Designing a minibinder against a Lactobacillales methyltransferase domain

A protein surface made of a beta strand and a neighboring helix poses a mixed chemical problem. Backbone groups need hydrogen-bond partners, greasy side chains need cover, and charged ones are costly to take out of water. Here that surface belongs to a methyltransferase domain-containing protein from Lactobacillales, possibly a single domain of it, and the binder is a 76-residue miniprotein. All structures and binding outcomes below are computed, not measured.

Target sequence: MGEETVVDGYCGIGTITLALANKAKQVYGVEVVGGAVKMAKNNAAKNYIDNVHFETGQAETVMGEWVKAGI

Starting binder: SLIILIDAKRASKTSLKRIIDLAKNLAKLVKEKGKSGEKVEVIIITSLSPKEIVDIVFNAMEEFKNLDVDFRILQQ

Backbone model:
């Protein structure tokens, strides 16, 4: 724990993503619904959580891009 | 290490099979690009009973073992 990178392929409004953030090095979340991602980002900001990254898109596409970028 | 987590509690059996294939392809890409010996874990959450999915899970366990990826399915 603390050294893990977590990728949440169906993150929704970020409930699981944010719960894992204090136990991981970095957490990434992807969700197809843009409104849910906006809520997830707002929830992160309200809770002062800064080791999370949220993106709108299809899990297959976005997670592949993250791996290619060297997460 | 990397953990790939997919919450598939709302997925049908057919959708679950596709989700496992997605996770497999992603894990394979990570192994190909990652550092030698990097640990990868796949965790999939399902509401389907073990009896419903035994065939899919058995198949997946073999595939992930061949990739040197830890695979777990969690029932809810």

At the start, the binder's first strand pairs with the backbone of target Thr5, Val7 and Gly9. Its first helix lies against target Tyr10 and the helical residues Glu60, Met63, Val67 and Lys68. Each round applies script-chosen mutations to the incumbent, the best binder so far.

Round 1. With Ile3 to Thr, Leu29 to Glu and Ile53 to Thr, the binder is predicted to grip the target far worse. Thr3 keeps the strand pairing and the contact with target Val6 but lets go of target Glu4. Glu29 still meets target Val67 but loses target Lys68, and position 53 stays off the interface. A charge beside a valine may be costly, though either threonine could also contribute. The starting design stays.

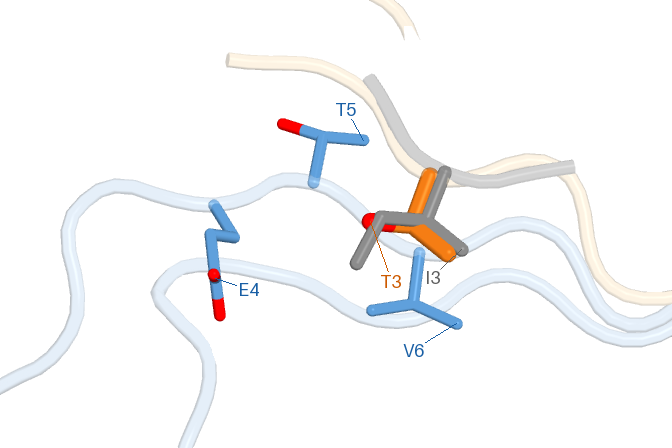
Ile3 to Thr near target Glu4, Thr5 and Val6, with the old side chain gray, the new one orange and target residues blue. Throughout, dashed lines are the polar contacts of just the one model drawn; the text follows the consensus of the predictions, so the two can differ.

Round 2. With Ser1 to Gly and Ile73 to Phe, predicted binding comes out about equal to the incumbent's. Position 1 hydrogen-bonds to target Thr5 through its backbone, which glycine can also do. Position 73 makes no lasting target contact in either form. Neither mutation is kept.

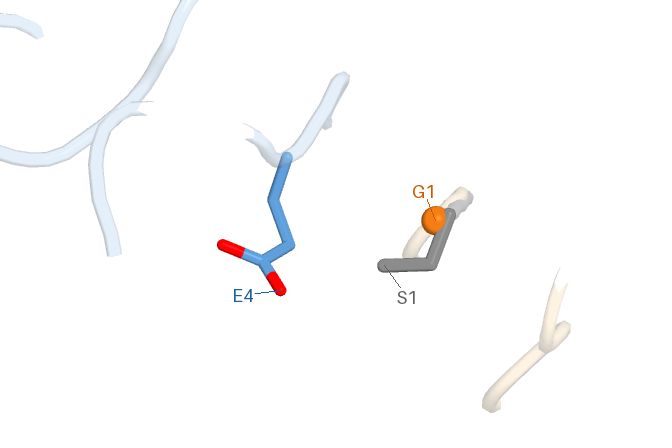
Ser1 to Gly beside target Glu4.

Round 3. Introduced into the binder, Ser15 to Ala and Glu38 to Leu give a computed affinity that is badly compromised. Neither the helix position 15 nor the loop position 38 steadily touches the target, before or after, so the contacts do not explain the drop. Both mutations are discarded.

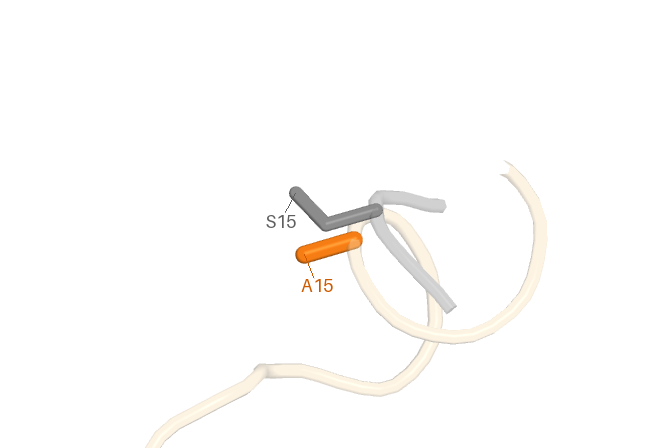
Ser15 to Ala, with no target residue close enough to draw.

Round 4. The binder with Ile3 to Met and Ile6 to Glu is predicted to underperform the incumbent by a wide margin. Ile3 lay against target Glu4 and Val6, and Ile6 against target Tyr10; the mutant cannot be placed with confidence and is dropped. Losing beta-branched residues, which favor strands, may loosen the pairing edge, and glutamate is probably poor cover for an aromatic ring.

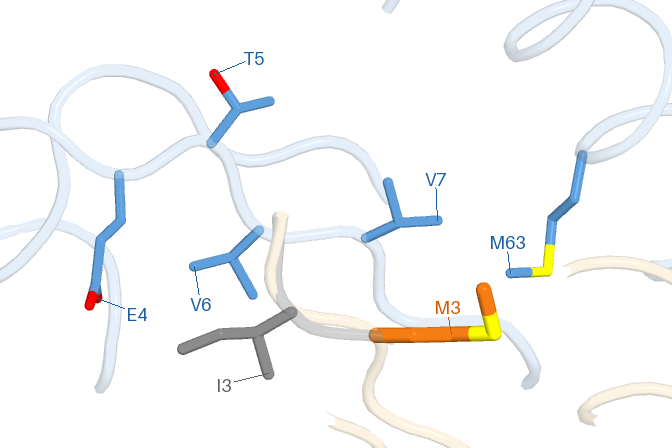
Ile3 to Met near target Glu4, Thr5, Val6, Val7 and Met63.

Round 5. Here is the call for Leu22 to Trp and Leu29 to Arg: modelled binding is sharply down. Leu22 rested on target Glu60, and Leu29 on target Val67 and Lys68. No reliable complex emerges without them, perhaps because tryptophan crowds the helices or arginine repels the target lysine. The leucines stay.

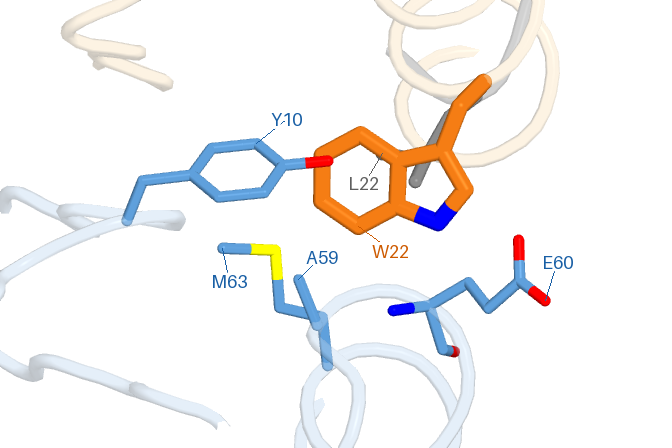
Leu22 to Trp among target Tyr10, Ala59, Glu60 and Met63.

Round 6. A note on Ile3 to Val, Leu5 to Ile and Leu26 to Ile: predicted binding goes up. Val3 gives up packing against target Glu4 and Val6, while Ile5 picks up that valine, and both keep their backbone bonds. Position 26 shifts from target Met63 and Val67 to target Glu60 and Met63, and binder Asn25 gains a hydrogen bond to that glutamate. These modest changes of shape may seat the binder better, though none can be credited alone. All three enter the new incumbent.

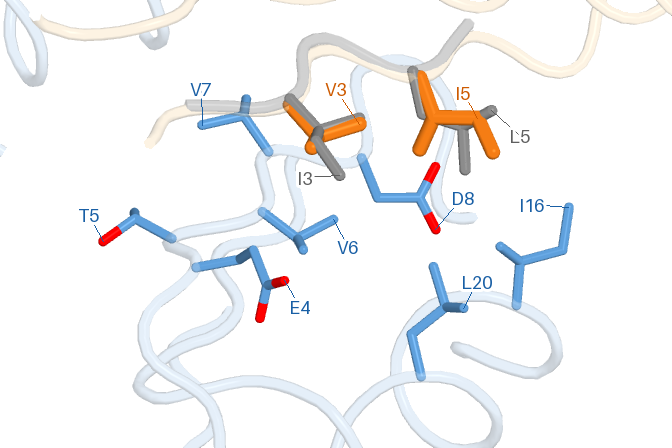
Leu5 to Ile and Ile3 to Val, with target Glu4 through Asp8, Ile16 and Leu20.

Round 7. With Ile4 to Phe and Leu22 to Met, the binder is expected to grip the target better. Ile4 only grazed target Val7 and Met63, whereas Phe4 packs against both. Met22 keeps the contact with target Glu60 and adds target Ala59 and Met63. The larger ring and flexible chain plausibly fill space around the target methionine, outweighing binder Lys33's lost contact with target Val67. Both mutations are carried forward.

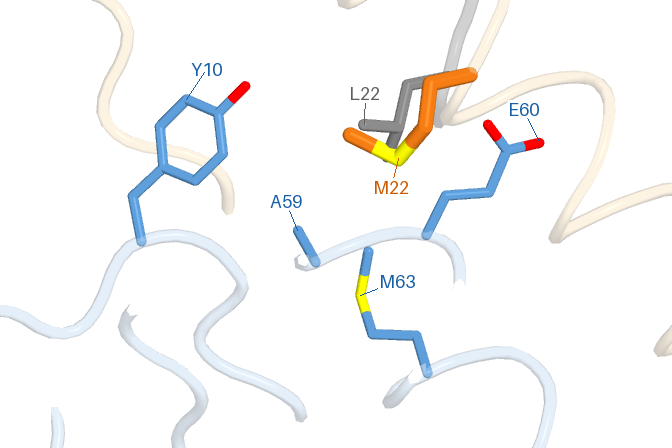
Leu22 to Met among target Tyr10, Ala59, Glu60 and Met63.

Round 8. With Leu2 to Met, Ile5 to Ala and Val30 to Gln, computed binding comes out much weaker than the incumbent's. Leu2 covered target Thr5 and Ile71, Ile5 target Val6, and Val30 target Val67. The mutant has no dependable placement and is set aside. Shrinking one hydrophobic side chain and making another polar may remove too much cover.

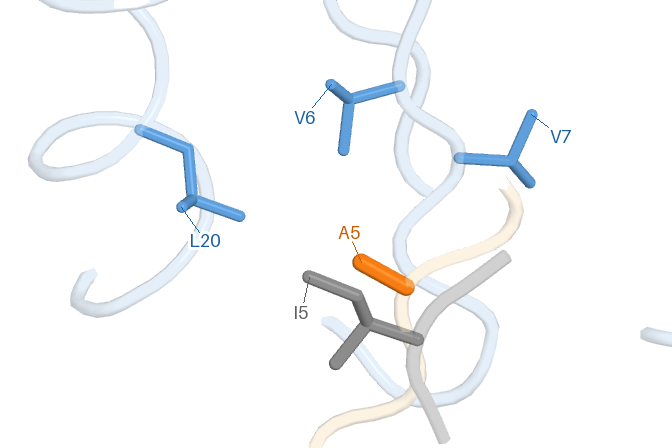
Ile5 to Ala near target Val6, Val7 and Leu20.

Round 9. Introduced together, Asp7 to Phe, Val30 to Ile and Lys33 to Asp leave predicted affinity severely compromised. Asp7 brushed target Tyr10 and Ile16, while Phe7 settles against target Asp8 and Ile16. Ile30 still meets target Val67. However, Asp33 loses target Lys68, despite the opposite charge, and binder Ile26 loses target Glu60. The helix losses may outweigh the added strand packing, and nothing is kept.

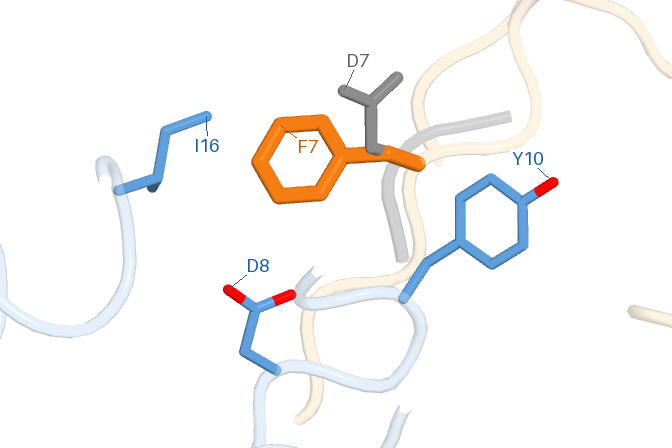
Asp7 to Phe near target Asp8, Tyr10 and Ile16.

Round 10. The binder with Ile5 to Leu and Ile26 to Val underperforms the incumbent in the prediction. Leu5 retains its backbone bonds but no longer packs against target Val6. The shorter Val26 holds target Met63 and loses target Glu60. This suggests that isoleucine's shape matters at one or both positions, and both isoleucines remain.

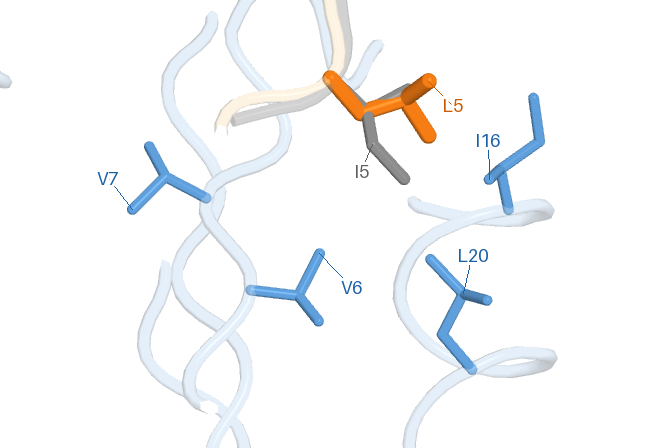
Ile5 to Leu near target Val6, Val7, Ile16 and Leu20.

Round 11. The call for Phe4 to Val, Ile19 to Val and Leu29 to His is that predicted binding is far down. Val19 still reaches target Tyr10, but Val4 only skims target Val7 and Met63. Where Leu29 covered target Gly64, Val67 and Lys68, His29 just grazes the valine. Binder Asn25 and Ile26 also lose target Glu60. Thinner packing along the target helix is the likely cause, and the incumbent stands.

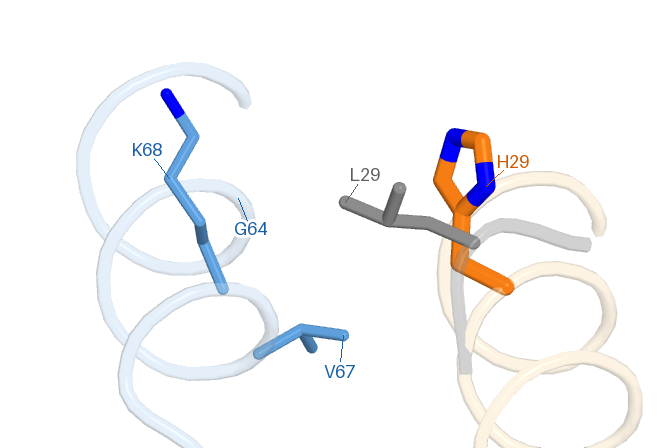
Leu29 to His facing target Gly64, Val67 and Lys68.

Round 12. A note on Ser1 to Leu, Ile6 to Trp and Asp7 to Tyr: modelled binding goes down. Leu1 adds packing against target Glu4, Trp6 extends beyond target Tyr10 to target Gly9 and Met63, and Tyr7 leans on target Ile16. Binder Val3 gains target Val6, but binder Met22 loses target Met63, possibly displaced by the tryptophan. Added contact need not mean a better fit, and these mutations are dropped.

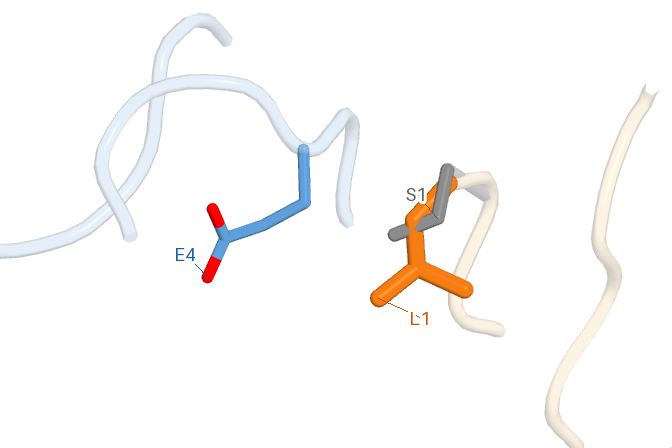
Ser1 to Leu beside target Glu4.

Round 13. With Ser1 to Tyr, Leu2 to Val and Ile5 to Met, the predicted grip is far worse. All three sit along the pairing edge, where Ser1 bonded to target Thr5, Leu2 touched target Thr5 and Ile71, and Ile5 touched target Val6. The mutant's position is too uncertain to show which contact fails. The incumbent is unchanged.

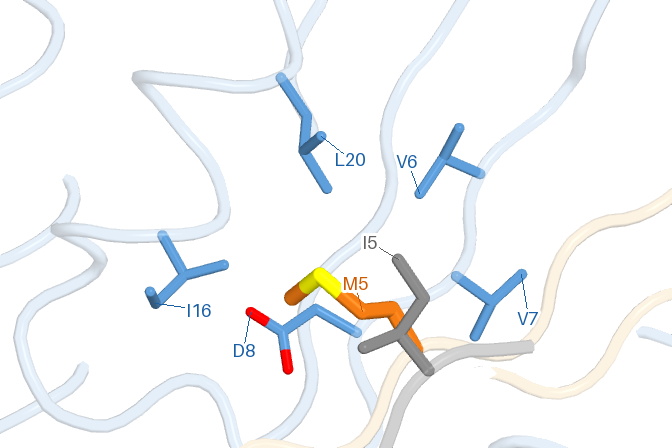
Ile5 to Met near target Val6, Val7, Asp8, Ile16 and Leu20.

Round 14. With Ser47 to Lys and Ile56 to Val, computed binding comes out about level with the incumbent's. Position 47 is in a loop and position 56 in the second helix. Neither engages the target before or after, which fits the result, and neither mutation is adopted.

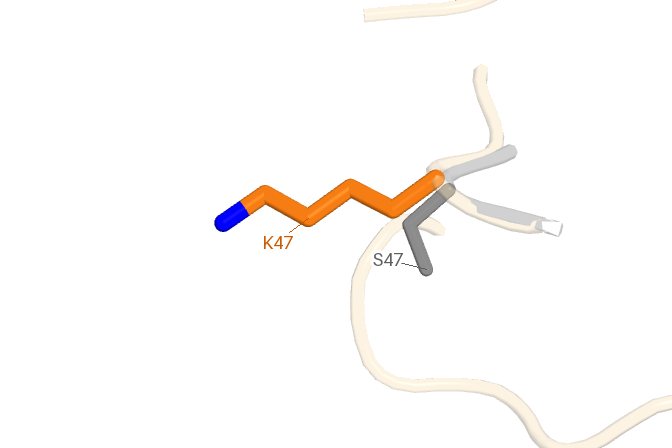
Ser47 to Lys, with no target residue near enough to show.

Round 15. Introduced into the binder, Phe4 to Glu, Ile5 to Phe and Leu29 to Tyr greatly reduce predicted affinity. The old residues packed against the target's strand and helix, and the mutant yields no trustworthy complex. Placing a charge by target Val7 and Met63 is probably costly, and the new rings may fit poorly at target Val6 and Val67. All three are rejected.

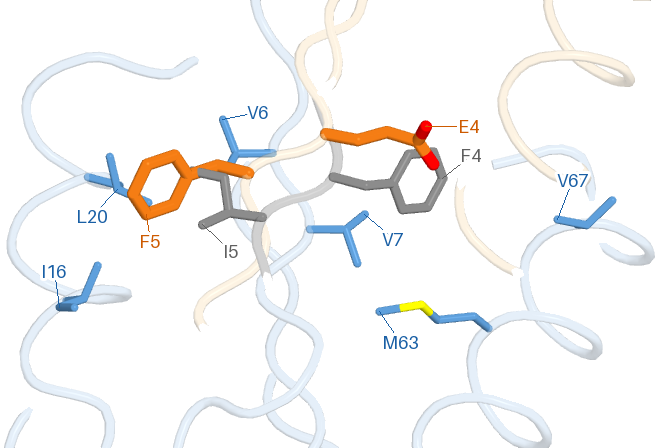
Ile5 to Phe and Phe4 to Glu, with target Val6, Val7, Ile16, Leu20, Met63 and Val67.

Round 16. The binder with Ile19 to Leu, Leu29 to Val and Lys33 to Arg is expected to underperform the incumbent. Leu19 keeps target Tyr10, while Val29 holds target Val67 and Lys68 but loses target Gly64. Arg33 trades packing against target Lys68 for hydrogen bonds to the backbone of target Val67 and Ile71, and binder Phe4 gains target Val67. Valine's shorter reach and weaker helix preference may outweigh those gains. The incumbent holds.

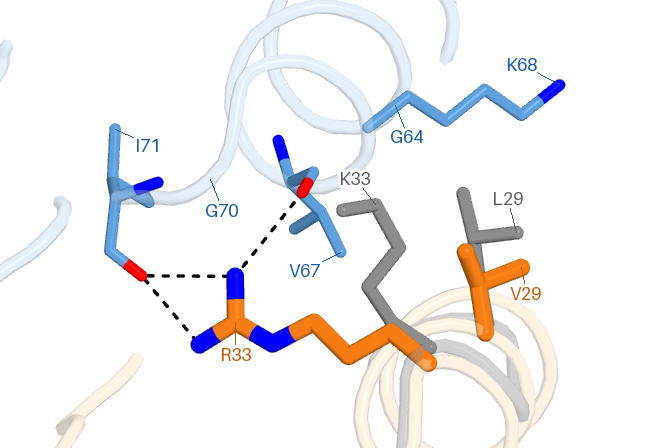
Leu29 to Val and Lys33 to Arg, with target Gly64, Val67, Lys68, Gly70 and Ile71.

Round 17. Here is the call for Ser1 to Arg and Val30 to Arg: predicted binding is steeply down. Arg1 keeps the backbone bond to target Thr5. Arg30 still lies against target Val67 and adds a hydrogen bond to the backbone of target Ile71. The contacts do not account for the loss, though partly burying a charge could. Neither mutation is kept.

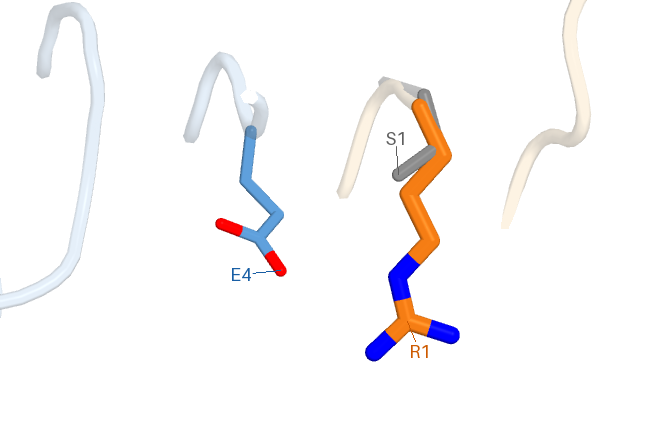
Ser1 to Arg beside target Glu4.

The best design overall is the incumbent from round 7, predicted to bind far better than the start. It carries Ile3 to Val, Ile4 to Phe, Leu5 to Ile, Leu22 to Met and Leu26 to Ile.

Final binder: SLVFIIDAKRASKTSLKRIIDMAKNIAKLVKEKGKSGEKVEVIIITSLSPKEIVDIVFNAMEEFKNLDVDFRILQQ

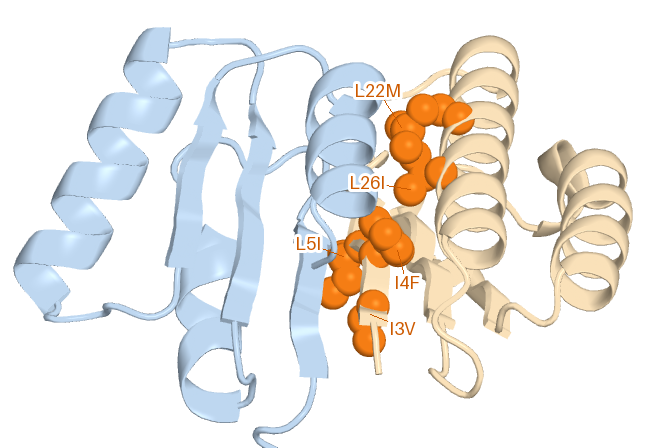
The final complex, with the target pale blue, the binder pale orange and side chains that differ from the start as orange spheres.

What does this target want? The predictions favor a binder strand whose positions 1, 3 and 5 pair with the backbone of target Thr5, Val7 and Gly9. Along it they favor beta-branched Val3, Ile5 against target Val6, and aromatic Phe4 reaching target Val7 and Met63. Binder Leu2 covers target Thr5 and Ile71, while binder Ile6 and Ile19 cover target Tyr10.

On the binder's helix, they favor medium-sized hydrophobic side chains: Met22 and Ile26 around target Glu60 and Met63, and Leu29 and Val30 around target Val67. Polar residues complete the interface, with binder Asn25 bonding to target Glu60, Lys33 lying against target Lys68, and the loop residue Lys35 bonding to the backbone of target Gly70.

The predictions disfavor designs that put charges at binder positions 4, 6, 29 or 30, shrink positions 4, 5, 26 or 29, or place tryptophan at 6 or 22. Because every round changes several residues at once, these preferences are inferences from combinations of mutations.